User: The target is the addiction module toxin RelE: MFVLKPTNQFDKDIKLMKKRSAKNINLIKDFLFKLEIDGVSGIDKKHRPHKLVGNYKDNWEAHIKPDLLIIWFEITEEKEIILLRVGTHSDLF

The starting binder is this nanobody: QLQLVESGGGLVQAGGSMRLSCAASRNIASDIMGWHRQAPGKQRELVAKIYSGSTLYADSVKGRFTISRDNTKNTVYLQMNSLKVEDTAVYYCAAQIYFEWDDYWGQGTQVTVSS

Structure prediction before any mutation:
Amino acid sequence: MFVLKPTNQFDKDIKLMKKRSAKNINLIKDFLFKLEIDGVSGIDKKHRPHKLVGNYKDNWEAHIKPDLLIIWFEITEEKEIILLRVGTHSDLF
Amino acid sequence: QLQLVESGGGLVQAGGSMRLSCAASRNIASDIMGWHRQAPGKQRELVAKIYSGSTLYADSVKGRFTISRDNTKNTVYLQMNSLKVEDTAVYYCAAQIYFEWDDYWGQGTQVTVSS
């Protein structure tokens, strides 16, 4: 199992999402529960997890739904997941 | 504030069954609820978690223990069947509140399995 650790930006993204959509918040919680278990290995392929270019170490992106994205990286040797961003494509890019 | 109070622990013979309860001081439907245990001289370990109908069990208890919740009573249960001496521990109820990132813990209840 992994320990989930948010960044300050992730917490800001969550505060924004709370104001917009309780339904999306629940979808994020469902996704995080499964991510905590086995990291990216525990994520259903329908979410199309893939690595991002740039900052390297196990940076992952997935689609919780078509326009709800989450970005994280895994520190496998420490069993930690750093939660980086969550939001719509417009929020993140 | 969230307070968690465990009950139902005690002495049981190996092969027996026991049900633990954890009463929460508020609604817990949106939280991850779980049970952990700590045997003497060992680290606290996860036993089971539940969130929104999804469950996770430690390998050592799969098939023997069942976590459940009743959100109308703000209560989480651990049904423990086919108990072994190795299950002897203090059992703790825990809540993880997403996006606050801190855990809340009950006081613990002792489960002792005798041969």

Where does it sit?

Model: All structures and outcomes here are model predictions, not measurements. Numbering runs sequentially along each chain, without an antibody scheme.

The site is mostly helical. The nanobody's CDR1 and CDR2 gather around RelE's Phe33, with Lys29, Asp30, Glu36, Ile37 and Met1 nearby. From CDR3, Tyr98 lies against the same helix, Phe99 reaches a largely nonpolar patch including target Phe10, Ile14 and Ile28, and Trp101 rests on target Pro6, Phe10 and Leu83 while hydrogen bonding to Asp11.

User: What does the mutation Y98R do?

Model: Binder Tyr98 lies against target Lys29 and Leu32 and hydrogen bonds to the Phe33 backbone. Arginine is expected to reduce affinity, so the parent sequence stands. No reliable pose emerges, though a flexible, charged chain may be a poor substitute for the ring.

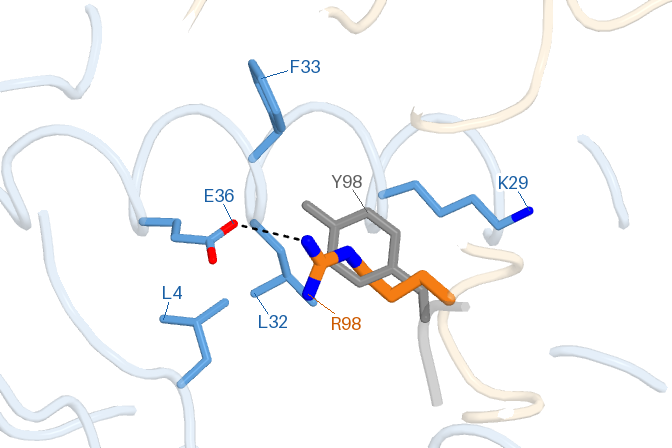
Y98R, with the old side chain gray, the new one orange, and target residues including Lys29, Leu32 and Phe33 blue. Dashes in these pictures mark polar contacts in a single prediction; the discussion ignores those that don't recur across predictions.

User: And Y98G?

Model: This removes the side chain making those same contacts. Affinity is expected to fall, and tyrosine stays. The variant cannot be placed with confidence; lost packing and a looser loop are both plausible causes.

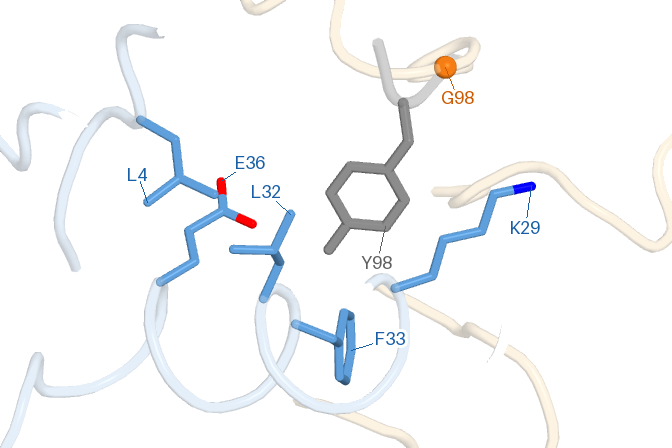
Y98G laid onto the earlier design's pose, near target Lys29, Leu32 and Phe33.

User: What about Y51R, in CDR2?

Model: Binder Tyr51 touches target Lys29, Asp30 and Phe33. Expected affinity is about the same, and the mutation is not kept. Arginine still meets Lys29 and Phe33 and forms a salt bridge with Asp30, but repulsion from Lys29 may offset that. Binder Phe99 also loses contact with target Phe10.

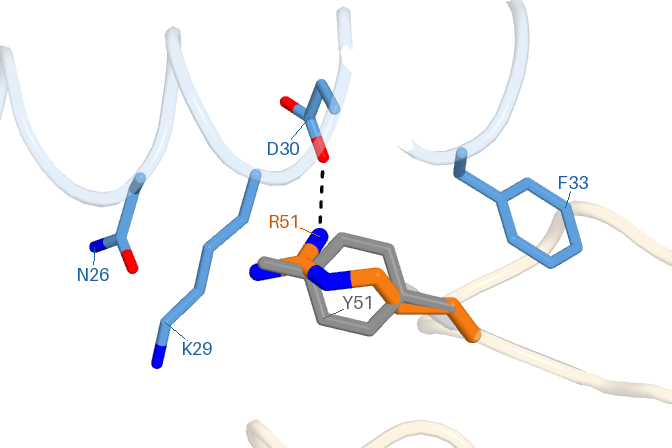
Y51R beside target Lys29, Asp30 and Phe33.

User: How does Y98I fare?

Model: A branched hydrocarbon replaces the tyrosine that meets target Lys29, Leu32 and Phe33. It is expected to reduce affinity and is dropped. There is no trustworthy pose to inspect, but hydrophobicity alone seems insufficient here.

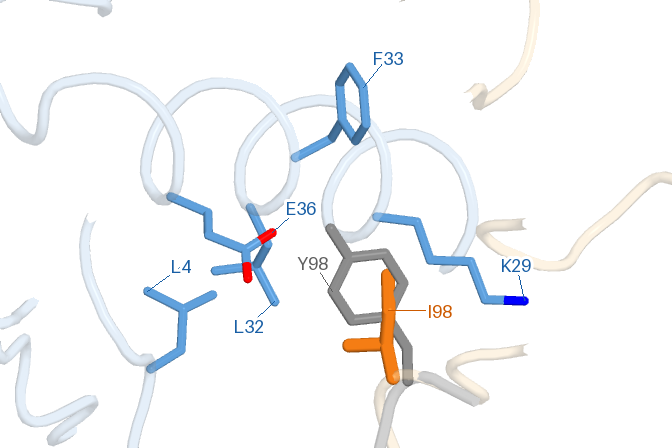
Y98I with target Lys29, Leu32 and Phe33.

User: What happens with L56F?

Model: Leu56 in CDR2 contacts target Met1 and Ile37. Phenylalanine is expected to enhance affinity and enters the parent sequence. Its ring rests on Ile37, perhaps offering a better nonpolar face. Hydrogen bonds also appear elsewhere, from binder Gln96 to target Glu36 and from binder Tyr98 to the target's Leu32 backbone, so some benefit may be indirect.

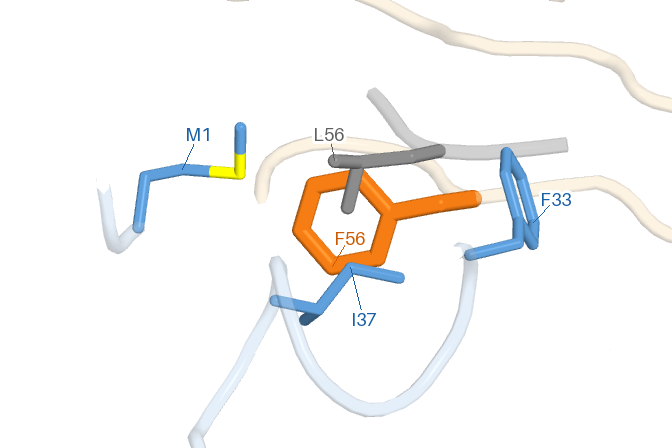
L56F near target Met1, Phe33 and Ile37.

User: And Y51L on that parent?

Model: This step exchanges the ring lying on target Lys29, Asp30 and Phe33 for a smaller aliphatic group. Expected affinity rises, and Leu51 is carried forward. It keeps Lys29 and Phe33 but leaves Asp30, while binder Phe99 picks up target Lys18. Leucine probably fits the phenyl ring and the lysine's hydrocarbon stem without crowding the acid.

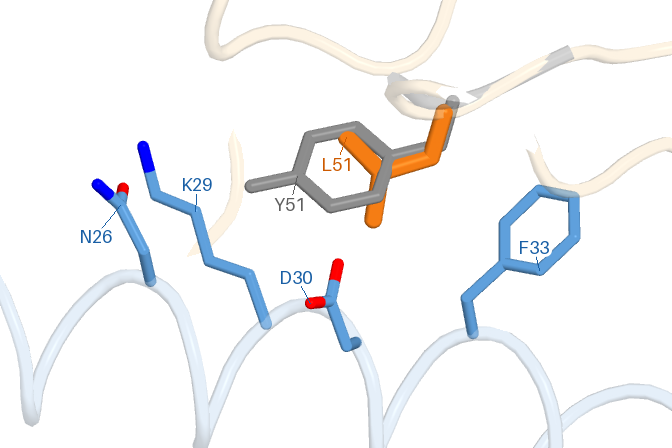
Y51L against target Lys29, Asp30 and Phe33.

User: What does F56H change?

Model: In the current parent, binder Phe56 touches target Met1 and Ile37. Histidine is expected to leave affinity roughly unchanged, so phenylalanine remains. The new ring contacts only Ile37, and the binder's framework Leu46 loses target Met1. A flat ring may be what counts, even a more polar one.

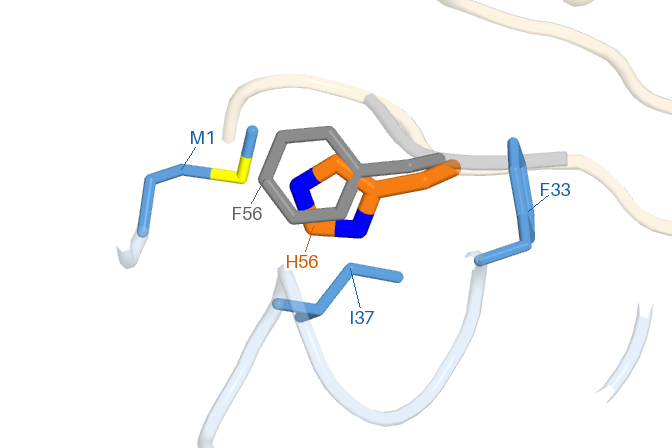
F56H with target Met1, Phe33 and Ile37.

User: What about L51A?

Model: Binder Leu51 spans target Lys29 and Phe33. Shortening it is expected to reduce affinity sharply, and leucine is retained. Alanine reaches only Phe33. Although binder Ser52 gains a hydrogen bond to target Asp30 and binder Phe56 meets Phe33, these apparently cannot replace the lost packing.

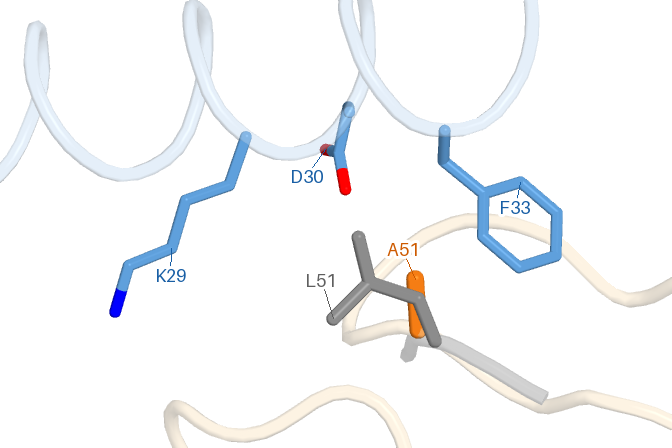
L51A beside target Lys29, Asp30 and Phe33.

User: How does K49L turn out?

Model: Lys49 in CDR2 leans on target Phe33 and forms a salt bridge with Glu36. The mutation is expected to enhance affinity and joins the parent sequence. Leucine gives up the bridge and touches target Met1 and Phe33. Nonpolar packing may be worth more here than an ion pair, whose charges must shed water to meet.

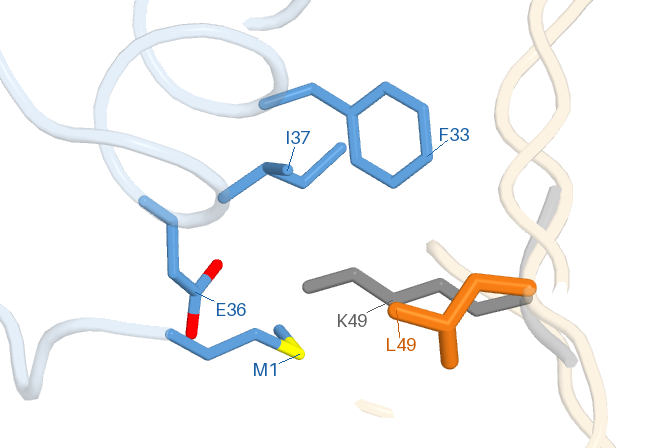
K49L among target Met1, Phe33, Glu36 and Ile37.

User: And F99Y, in CDR3?

Model: Binder Phe99 nestles among target Phe10, Ile14, Ile25, Ile28, Lys29 and Leu32. A large loss of affinity is expected, so the parent is unchanged. The variant has no dependable pose. One likely explanation is that this greasy pocket offers the added hydroxyl neither room nor a partner.

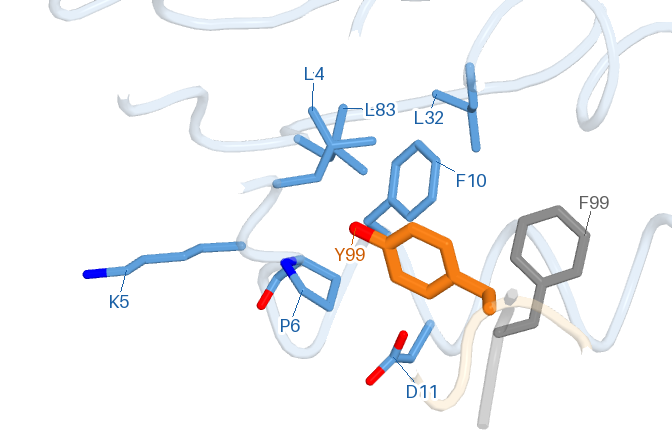
F99Y with target residues including Pro6, Phe10, Asp11 and Leu32.

User: What does L51A do with Leu49 present?

Model: Binder Leu51 still contacts target Lys29 and Phe33. Alanine is again expected to reduce affinity greatly and is set aside. It keeps only Phe33, and binder Phe99 loses target Phe10. The neighbouring leucine does not seem to make up for the missing bulk.

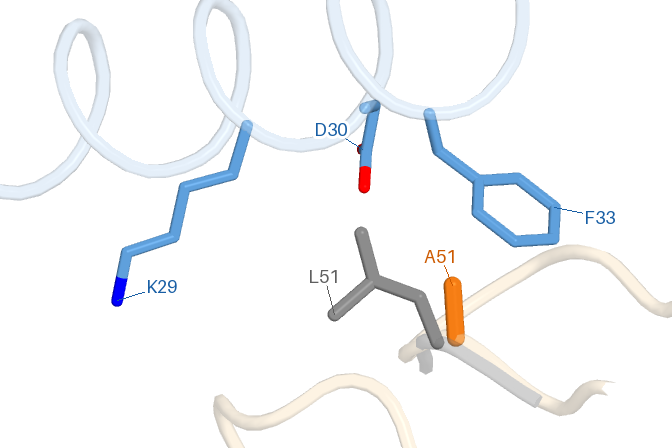
L51A near target Lys29, Asp30 and Phe33.

User: And L51R?

Model: This step puts a charge where leucine meets target Lys29 and Phe33. Expected affinity drops steeply, so Leu51 stays. Arginine keeps both contacts, forms a salt bridge with target Asp30 and hydrogen bonds to Asn26, but binder Ser30 loses its backbone hydrogen bond to Lys29. That loss and the cost of desolvating arginine may outweigh the additions. Earlier, arginine only matched tyrosine, which leucine then surpassed.

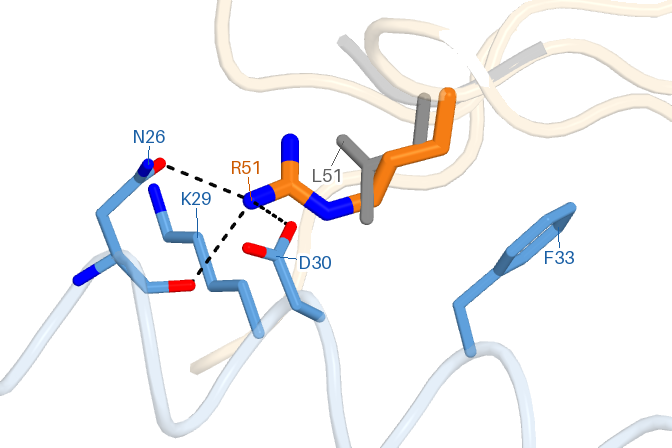
L51R with target Asn26, Lys29, Asp30 and Phe33.

User: What happens with Y98H?

Model: Binder Tyr98 now touches target Leu4, Lys29, Leu32 and Phe33, hydrogen bonding to Glu36 and the backbones of Leu32 and Phe33. Histidine is expected to reduce affinity severely and is not adopted. Its placement is uncertain, but the smaller ring probably cannot reproduce tyrosine's packing and hydroxyl reach.

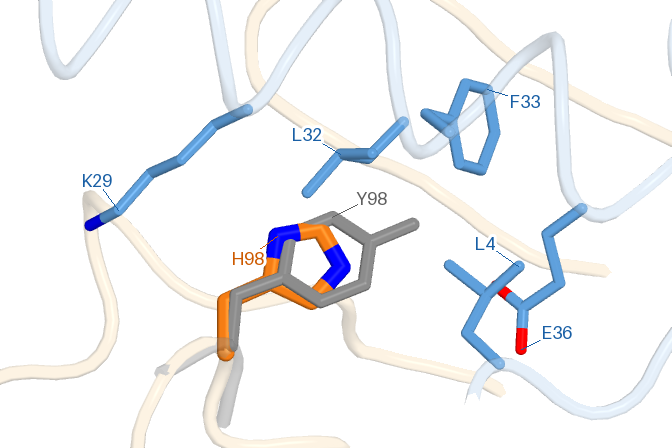
Y98H among target Leu4, Lys29, Leu32, Phe33 and Glu36.

User: What about I32V, in CDR1?

Model: Binder Ile32 rests on target Phe33. Valine is expected to enhance affinity and becomes part of the parent sequence. It still touches Phe33, while binder Tyr98 loses its contact with target Leu4 and its hydrogen bond to the Leu32 backbone. These contacts do not explain the gain.

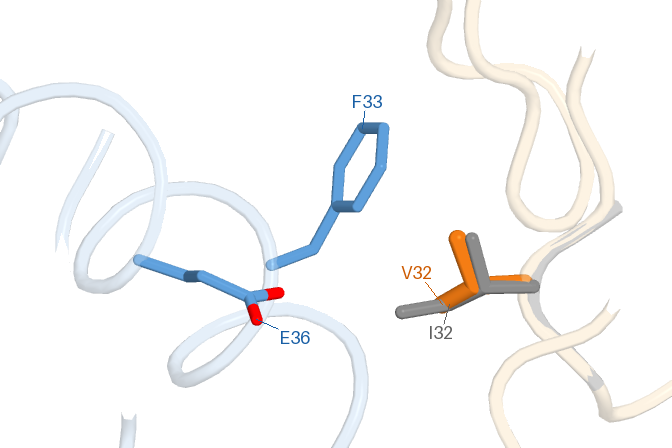
I32V beside target Phe33 and Glu36.

User: How does F56P fare?

Model: Binder Phe56 lies on target Ile37. With proline, affinity is expected to decline, so phenylalanine is kept. Proline touches both Phe33 and Ile37, and binder Ser52 gains a hydrogen bond to target Asp30. Losing the aromatic face or constraining the backbone may cost more than these provide.

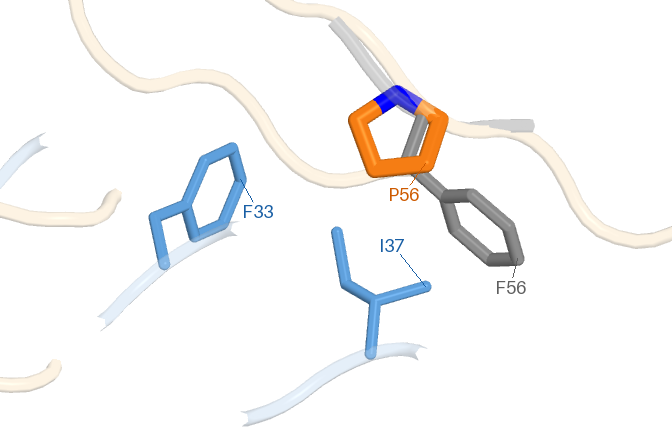
F56P against target Phe33 and Ile37.

User: And the reversal L51Y?

Model: The starting tyrosine replaces the leucine on target Lys29 and Phe33. This is expected to reduce affinity, and the parent holds. Tyrosine adds contact with target Asp30, but the backbone hydrogen bond between binder Ser30 and target Lys29 disappears, suggesting that the larger ring fits less comfortably.

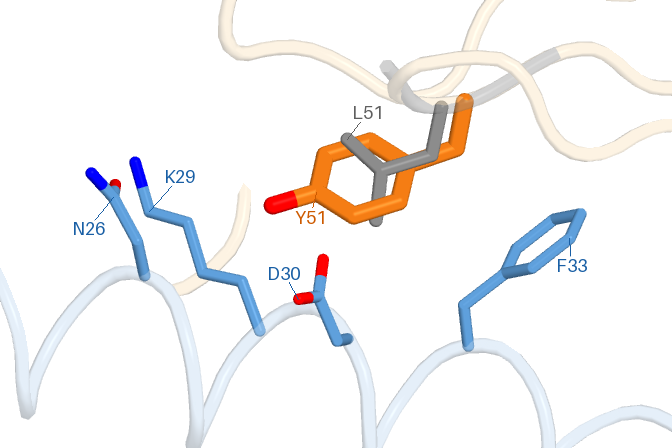
L51Y near target Asn26, Lys29, Asp30 and Phe33.

User: What does Q96D do?

Model: Gln96 in CDR3 hydrogen bonds to target Glu36. Lower affinity is expected, so glutamine remains. Aspartate loses that bond and sets a negative charge near Glu36. The two acids probably repel, even though binder Tyr98 regains its bond to the target's Leu32 backbone.

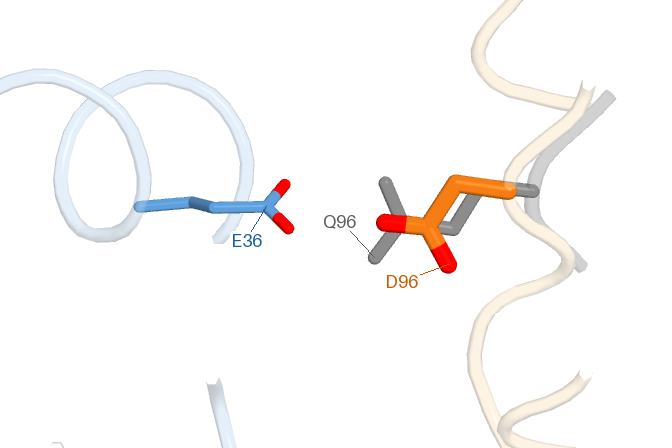
Q96D beside target Glu36.

User: And S30R?

Model: Ser30 in CDR1 makes a backbone hydrogen bond with target Lys29. Little change in affinity is expected, and serine stays. Arginine preserves that bond, touches and hydrogen bonds to target Asn26, and forms a salt bridge with Asp30. Desolvating and immobilizing a long side chain may cancel those gains.

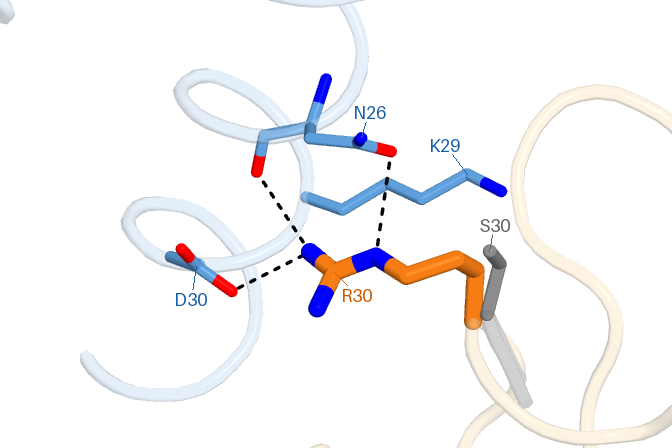
S30R with target Asn26, Lys29 and Asp30.

User: Which design is best overall, and what does this target want?

Model: The best carries I32V, K49L, Y51L and L56F. Its interface is confidently modelled, and its expected affinity is far above that of the start.

Its sequence is: QLQLVESGGGLVQAGGSMRLSCAASRNIASDVMGWHRQAPGKQRELVALILSGSTFYADSVKGRFTISRDNTKNTVYLQMNSLKVEDTAVYYCAAQIYFEWDDYWGQGTQVTVSS

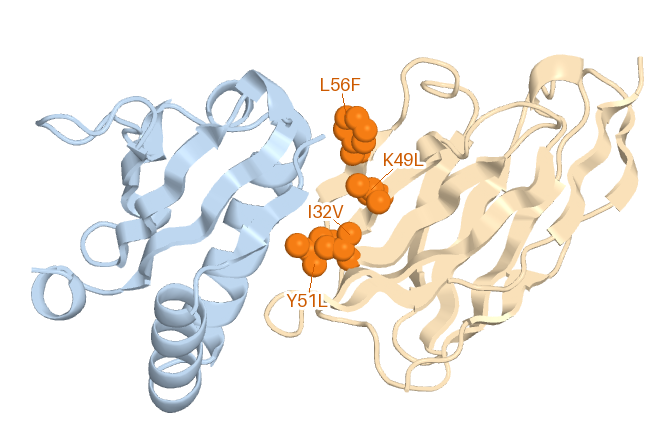
The whole final complex, with RelE pale blue, the nanobody pale orange and side chains that differ from the start as orange spheres.

The predictions favor aliphatic side chains around RelE's Phe33: valine at binder position 32 and leucines at 49 and 51. Size matters at 51, where alanine seems too short and tyrosine too bulky. At 56, they favor an aromatic ring against target Ile37.

In CDR3, they favor Tyr98 for packing and hydrogen bonding along the helix, Phe99 for the nonpolar pocket, and neutral Gln96 opposite target Glu36. Binder Trp101 also contacts the target broadly, but no step tests it.

They argue against replacing binder Tyr98, adding a hydroxyl at 99, or placing an acid at 96 or proline at 56. Arginines that reach target Asp30 bring no predicted gain, so well-fitted nonpolar packing looks more useful here than extra salt bridges.